Side-chain replacements in a nanobody designed against ResA

A phenylalanine on a helix, amid largely charged and polar residues, marked the binding site on the bacterial thiol-disulfide oxidoreductase ResA. Structures and outcomes were computed rather than measured, with each effect inferred from how a predictive model rated the interface.

Target sequence: MPVEVGMKAPTFALLDAAEGERHSLEEALQRGPVVLAIYKASCQASKTAMPFLERIFRAYPHERLTVWGIAQDSANVTRSFMRRYGVSFPVLLDQDDYAVSRAFDIPATPTIVLIDRDGTVLWQAAGFQKAAMTELSRRVAELLGVEPVDVVAGTDDVPDWVPG

Starting nanobody: QVQLVESGGGLVQAEGSLRLSCLVSGDLFDLGVLGWYRQAPGKQREFVARIVGDSNILYADSVRGRFTISKDNSKKTLYLQMGSLQPEDTAVYYCRLAYYEVYWGQGTQVTVSS

Predicted starting complex, target first:
């Protein structure tokens, strides 16, 4: 069954692509909410979405927010993707037979999930939609108690929707 | 090519202050996550602080309230202002830039005498 809003997110720990550092969802949630994007580098919707997640990563305080990519690709492919699409938040490698992707039972890539400090899924979306990025930014701002940033502004030549 | 060069380390009395600098050459200063790590004798390297953009900052619990990370974008320089220094802060301090790969400086020694 796909992980749905209101459920507890599956816990995990994975190594990042940039240097092999271990990242644990349980530990990250002690600091604050987590946004994660489970994606595949060859997916056009994933390519389109990641720059918007980068804008969210840069817009909100990192002290209380964690942003991760969860890649279904090798470390080398993942680092190349990060360079090409300007991704500076950690991207973790789902290399153990896609264990994290399977645990979340994702319907498509990208699947983007907002997880509250207690592990509850507050929001998710599959594929890419500009409206979803706007809603994600608003929800993150609400959790952090700050003014929302319009992460869609200045993207007139990006499609409103790319299927997953 | 990205290079990171630390400076500003030295010997200081307990309760004293130091400011470390890290000059970043190359194109990635504005694109990566900048930070400070340290390694005390016989211990593993540990996180001290990081900054993303101009104001998105995280500190290790052991330094929160005593250390301040900042940067000067025009000089491509990362800073660590260290206050209320204690002997336990004695370490080699390393500058780090993380993006699709991770870059490290050679380190600068900080020694805090009692």
């Amino acid at each position: 069954m796909p992980v749905e809003v209101g459920m507890k997110a599956p816990t995990f720990a994975l190594l990042d692509a940039a240097e092999g550092e271990r990242h644990s969802l349980e530990e990250a949630l002690q600091r604050g909410p987590v946004v994660l994007a489970i994606y595949k580098a060859s997916c056009q919707a994933s390519k389109t979405a990641m720059p918007f997640l980068e804008r969210i990563f840069r817009a909100y305080p990192h002290e209380r927010l964690t942003v991760w990519g969860i890649a279904q690709d090798s470390a080398n492919v993942t680092r190349s993707f990060m360079r090409r699409y300007g991704v500076s938040f950690p991207v973790l490698l789902d290399q153990d037979d896609y264990a994290v992707s399977r645990a979340f039972d994702i319907p498509a890539t990208p699947t983007i999930v907002l997880i509250d400090r207690d592990g509850t899924v507050l929001w998710q979306a599959a594929g890419f939609q500009k409206a979803a990025m706007t809603e994600l930014s608003r929800r993150v701002a609400e959790l952090l108690g700050v003014e929302p940033v319009d992460v869609v502004a200045g993207t007139d030549d990006v499609p409103d929707w790319v299927p997953g | 090519q990205v290079q990171l060069v630390e400076s500003g380390g030295g010997l200081v009395q307990a309760e004293g202050s130091l400011r470390l600098s890290c000059l970043v050459s190359g194109d990635l200063f504005d694109l990566g996550v900048l930070g400070w790590y340290r390694q005390a004798p016989g211990k593993q390297r540990e996180f001290v602080a990081r900054i993303v953009g101009d104001s998105n900052i995280l500190y290790a619990d052991s330094v929160r309230g005593r250390f301040t990370i900042s940067k000067d974008n025009s000089k491509k320089t990362l800073y660590l202002q260290m206050g209320s220094l204690q002997p336990e802060d004695t370490a080699v301090y390393y500058c780090r830039l993380a993006y699709y790969e991770v870059y490290w400086g050679q380190g600068t020694q900080v020694t805090v005498s009692s």

Numbering ran sequentially along each chain. Initially, nanobody Val33 and Val52 rested on that phenylalanine, target Phe57. In CDR3, Arg96 paired with target Glu19, Tyr99 lay along the target's Gly86–Ser88 loop, and Tyr100 met target Arg79, Met82 and Arg83. Each variant was made from, and compared with, the best design so far, termed the parent.

(1) L31R increased predicted affinity and was carried forward. This CDR1 position kept its backbone hydrogen bond to target Arg58, while nanobody Arg50 gained a hydrogen bond to target His62. The new side chain had no evident partner, so the benefit may have been indirect.

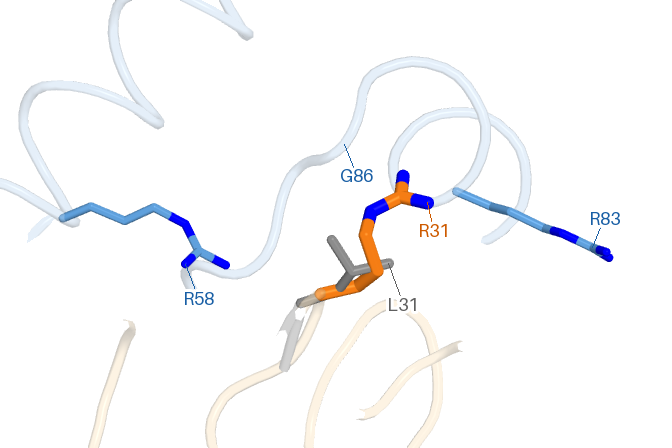
L31R near target Arg58, Arg83 and Gly86, with the old side chain gray, the new one orange and target residues blue. Each close-up shows one of several predicted models, with close polar atoms joined by dashes; only those that persist from model to model count as bonds in the text.

(2) G53V with R96G was predicted to be strongly deleterious. In the parent, CDR2 Gly53 grazed target Arg58 and nanobody Arg96 formed a salt bridge with target Glu19; the variant could not be placed reliably. Either added bulk or the lost charge pair could have been responsible.

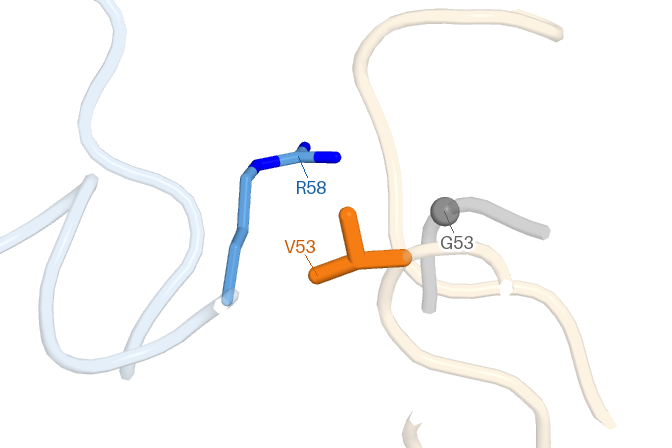
G53V beside target Arg58, overlaid on the parent's pose.

(3) G53K with Y100K sharply decreased predicted affinity. Nanobody Tyr100 had lain against target Arg79 and Arg83, and Gly53 near target Arg58. No dependable complex emerged, plausibly because both lysines brought positive charge toward arginines.

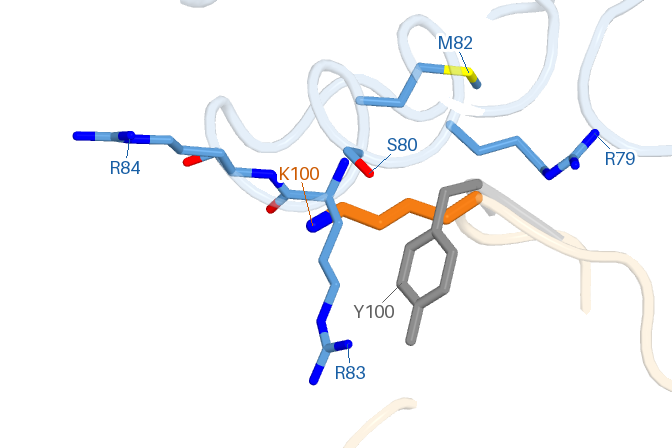
Y100K on the parent's pose, with target Arg79, Ser80, Met82, Arg83 and Arg84.

(4) G32D with L58M made the nanobody much less likely to bind, by the model. CDR1 Gly32 had lightly contacted target Arg58, and CDR2 Leu58 had rested on target Glu63. The variant's position was uncertain. Aspartate might have complemented the arginine, so charge did not explain the result; position 32 may have lacked room.

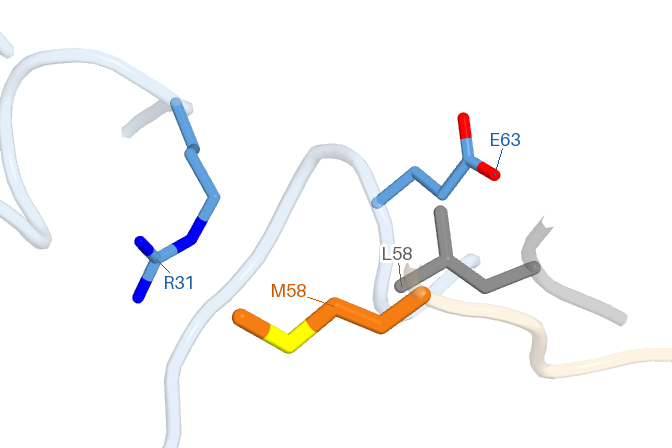
L58M with the target's Arg31 and Glu63.

(5) The predicted effect of D30W with G32S was strongly negative. Both original CDR1 residues had only brushed target Arg58, and the model found no convincing arrangement for the variant. Such marginal contacts explained little, although tryptophan's bulk or the loss of glycine's flexibility might have disturbed the loop.

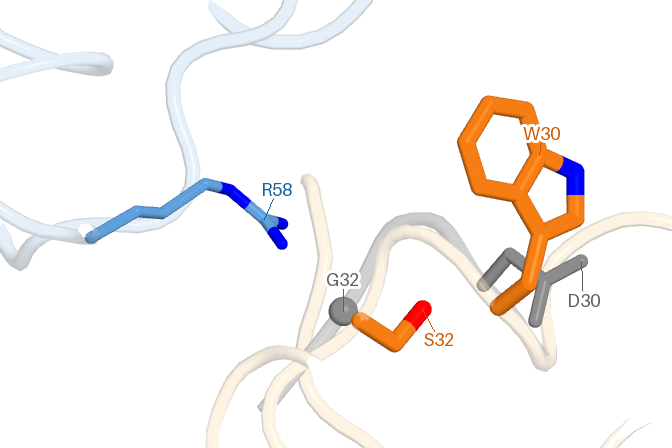
D30W and G32S near target Arg58, superimposed on the parent's pose.

(6) R31Q with Y100L greatly decreased predicted affinity, leaving no reliable pose. Glutamine could in principle have preserved the backbone hydrogen bond to target Arg58, whereas leucine lacked the flat ring that had met target Arg79 and Arg83. The two effects were not separated.

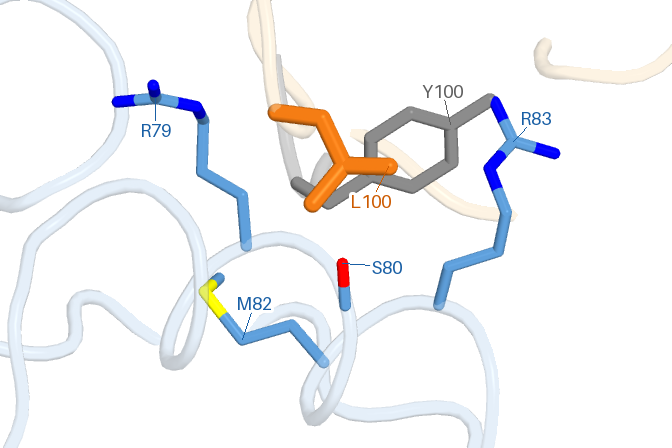
Y100L with target Arg79, Ser80, Met82 and Arg83.

(7) R96K with Y99F was predicted to be beneficial, and both replacements entered the parent. Lys96 retained the salt bridge to target Glu19. Tyr99 had hydrogen-bonded to the backbone of target Arg83; Phe99 gave up that bond, kept the contacts with target Gly86, Val87 and Ser88, and also packed against target Met82 and Arg83. Nanobody Arg31 now bonded to the Arg83 backbone. Removing the hydroxyl may have let the ring seat more closely, but neither replacement was tested alone.

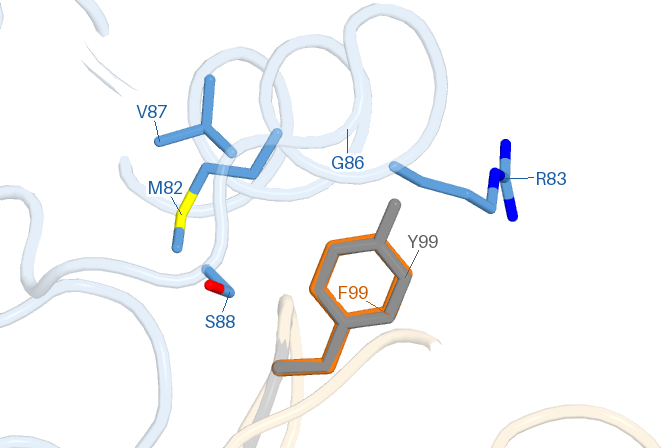
Y99F among target Met82, Arg83, Gly86, Val87 and Ser88.

(8) L58Y with V102P decreased predicted affinity. Tyr58 lay against target Glu63 as leucine had, and nanobody framework Arg64 gained a salt bridge to that glutamate. In CDR3, Val102 had covered target Ala18 and Glu19, but proline reached only Glu19. That loss, or proline's backbone constraint, may have outweighed the new bridge.

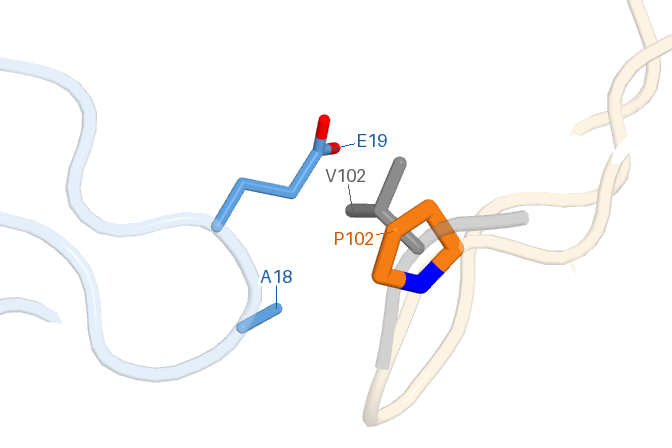
V102P beside target Ala18 and Glu19.

(9) V52I with A98R had a positive predicted effect, and this variant became the parent. In CDR2, Ile52 kept valine's contacts with target Phe57, Arg58 and His62. In CDR3, Ala98 had scarcely reached target Ser88, whereas Arg98 formed salt bridges with target Asp16 and Glu19 and lay against Pro90. Pairing with this acidic loop was a plausible source of the gain, although the larger isoleucine could also have contributed.

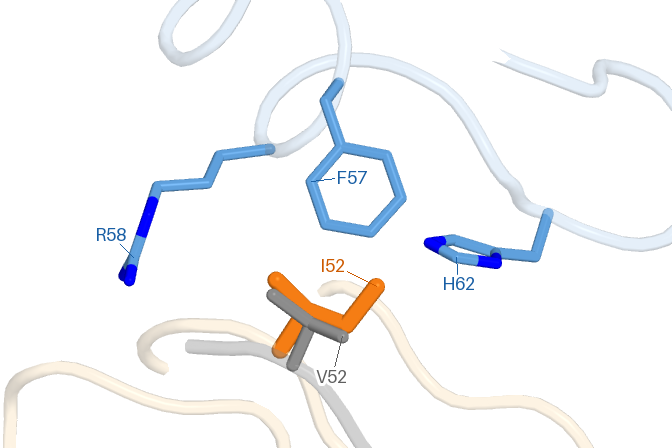
V52I with target Phe57, Arg58 and His62.

(10) With I52V and Y100R, predicted affinity fell steeply, and the binding orientation was unresolved. Valine had previously made the same contacts as Ile52, which cast suspicion on Y100R. It put a positive charge where tyrosine had packed against target Arg79 and Arg83 and hydrogen-bonded to the latter.

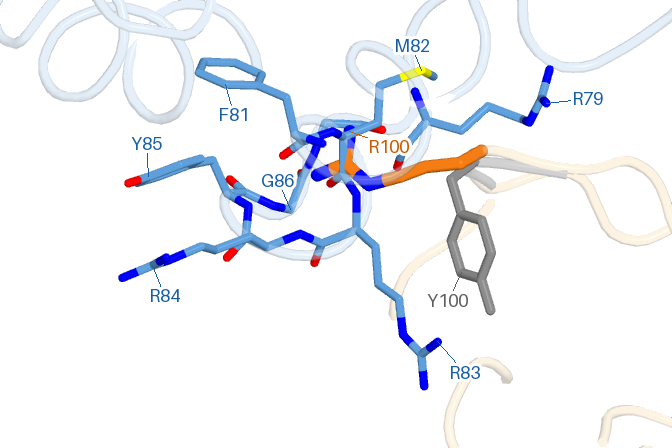
Y100R on the parent's pose, with target residues including Arg79, Met82 and Arg83.

(11) G53D with Y100V was far less likely to bind, by the model, and yielded no trustworthy complex. Aspartate offered a complementary charge near target Arg58 but required more space than glycine. Valine could supply neither tyrosine's ring nor a side-chain hydrogen bond to target Arg83.

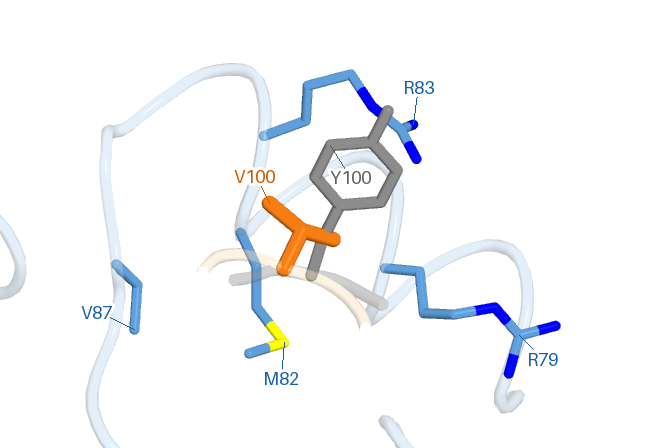
Y100V near target Arg79, Met82, Arg83 and Val87.

(12) G32A with R98L was predicted to be highly deleterious. Nanobody Gly32 had skimmed target Arg58 and Ser88, while Arg98 had bridged target Asp16 and Glu19. With no credible pose for the variant, crowding in CDR1 and a nonpolar group facing the acidic loop were both possible explanations.

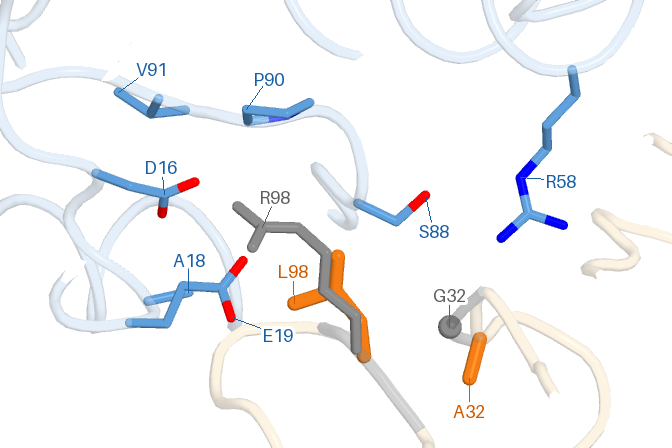
R98L and G32A on the parent's pose, with target residues including Asp16, Glu19, Arg58 and Pro90.

(13) F99G with Y100F produced a large decrease in predicted affinity, and the interface could not be modelled with confidence. Glycine removed the ring that had spanned target Met82, Arg83 and Gly86–Ser88. Phenylalanine kept a ring at position 100 but lacked the hydroxyl that presumably bonded to target Arg83. The hydroxyl's own importance remained unknown.

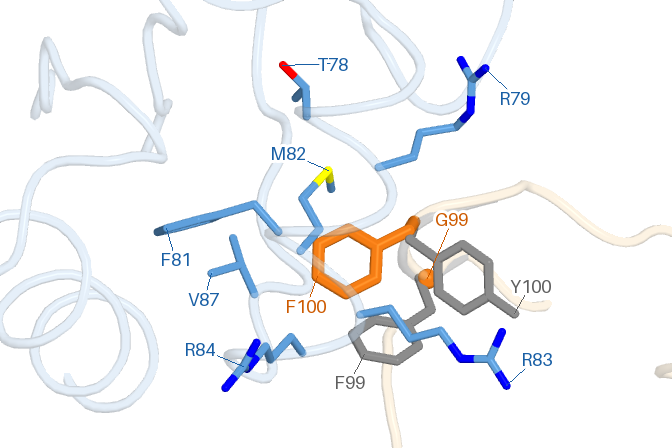
Y100F and F99G overlaid on the parent's pose, near target Arg79, Met82, Arg83 and Val87.

(14) D30T was predicted to be about neutral, and the parent was retained. Threonine, like aspartate, made only glancing contact with target Arg58, suggesting that negative charge at this CDR1 position contributed little.

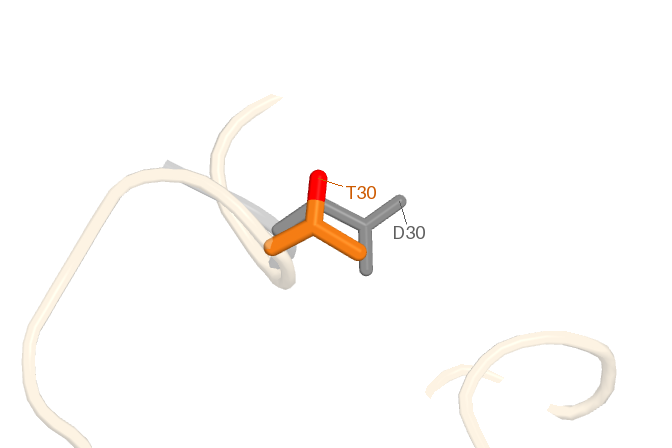
D30T, with no target residue close enough to be drawn.

(15) For L58Y with Y100R, the predicted effect was strongly negative, with no reliable placement. Tyr58 had preserved leucine's contact with target Glu63 in variant 8. Repulsion between the new arginine and target Arg79 and Arg83 was therefore the likelier cause, consistent with variant 10.

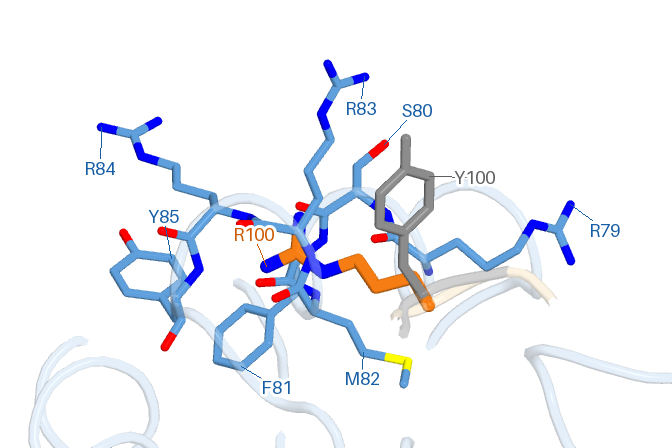
Y100R superimposed on the parent's pose, beside target Arg79 through Tyr85.

(16) R98L alone sharply decreased predicted affinity. It removed the side chain that had paired with target Asp16 and Glu19 and rested on Pro90, and no dependable complex remained. This replacement could thus account for variant 12 without G32A. Because earlier parents had tolerated Ala98, lost salt bridges were probably only part of the cost; a bulky hydrophobic group may also have fitted poorly beside the carboxylates.

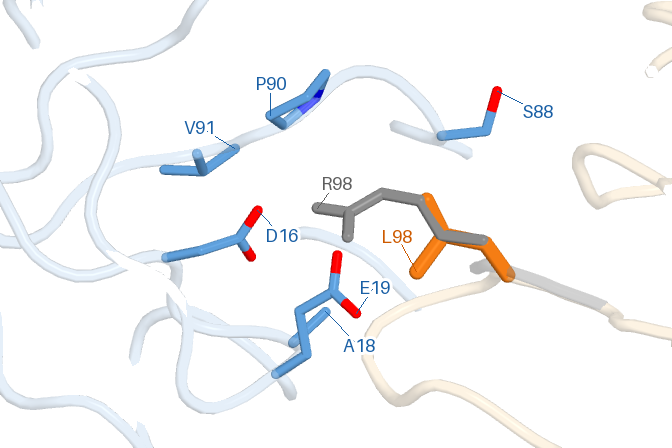
R98L on the parent's pose, with target Asp16, Ala18, Glu19, Ser88, Pro90 and Val91.

The best design was variant 9, which carried L31R, V52I, R96K, A98R and Y99F. Its interface was confidently modelled, and its predicted affinity far exceeded that of the starting nanobody.

Final nanobody: QVQLVESGGGLVQAEGSLRLSCLVSGDLFDRGVLGWYRQAPGKQREFVARIIGDSNILYADSVRGRFTISKDNSKKTLYLQMGSLQPEDTAVYYCKLRFYEVYWGQGTQVTVSS

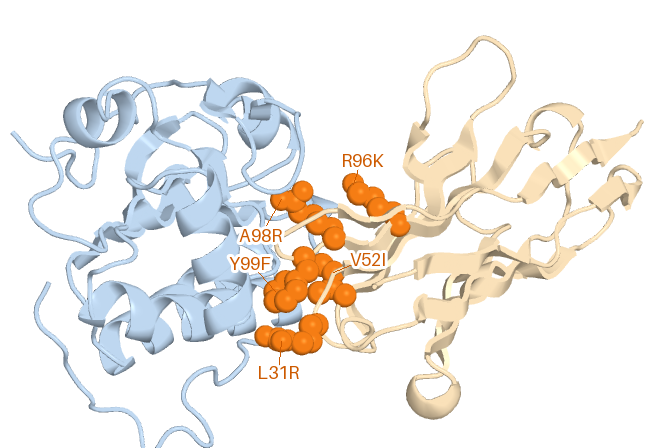
The final complex, with the target pale blue, the nanobody pale orange and side chains differing from the start as orange spheres.

Overall, the predictions favored positive side chains facing the target's acidic residues: Arg98 at Asp16 and Glu19, Lys96 at Glu19, and Arg64 at Glu63. They favored aromatic rings, Phe99 and Tyr100, along the target's Arg79–Arg83 helix and adjoining loop, and branched hydrophobic residues, Val33 and Ile52, on target Phe57. Nanobody Arg31 and Asn56 added hydrogen bonds to the target backbone, while Leu58 and Val102 supplied further packing.

The clearest replacement to avoid was leucine at nanobody position 98. Every variant that replaced Tyr100, Gly32 or Gly53 also fared far worse, although always with a second replacement present. With that caveat, the predictions favored keeping the tyrosine and both glycines, and avoiding positive charge at position 100, opposite the target's arginines.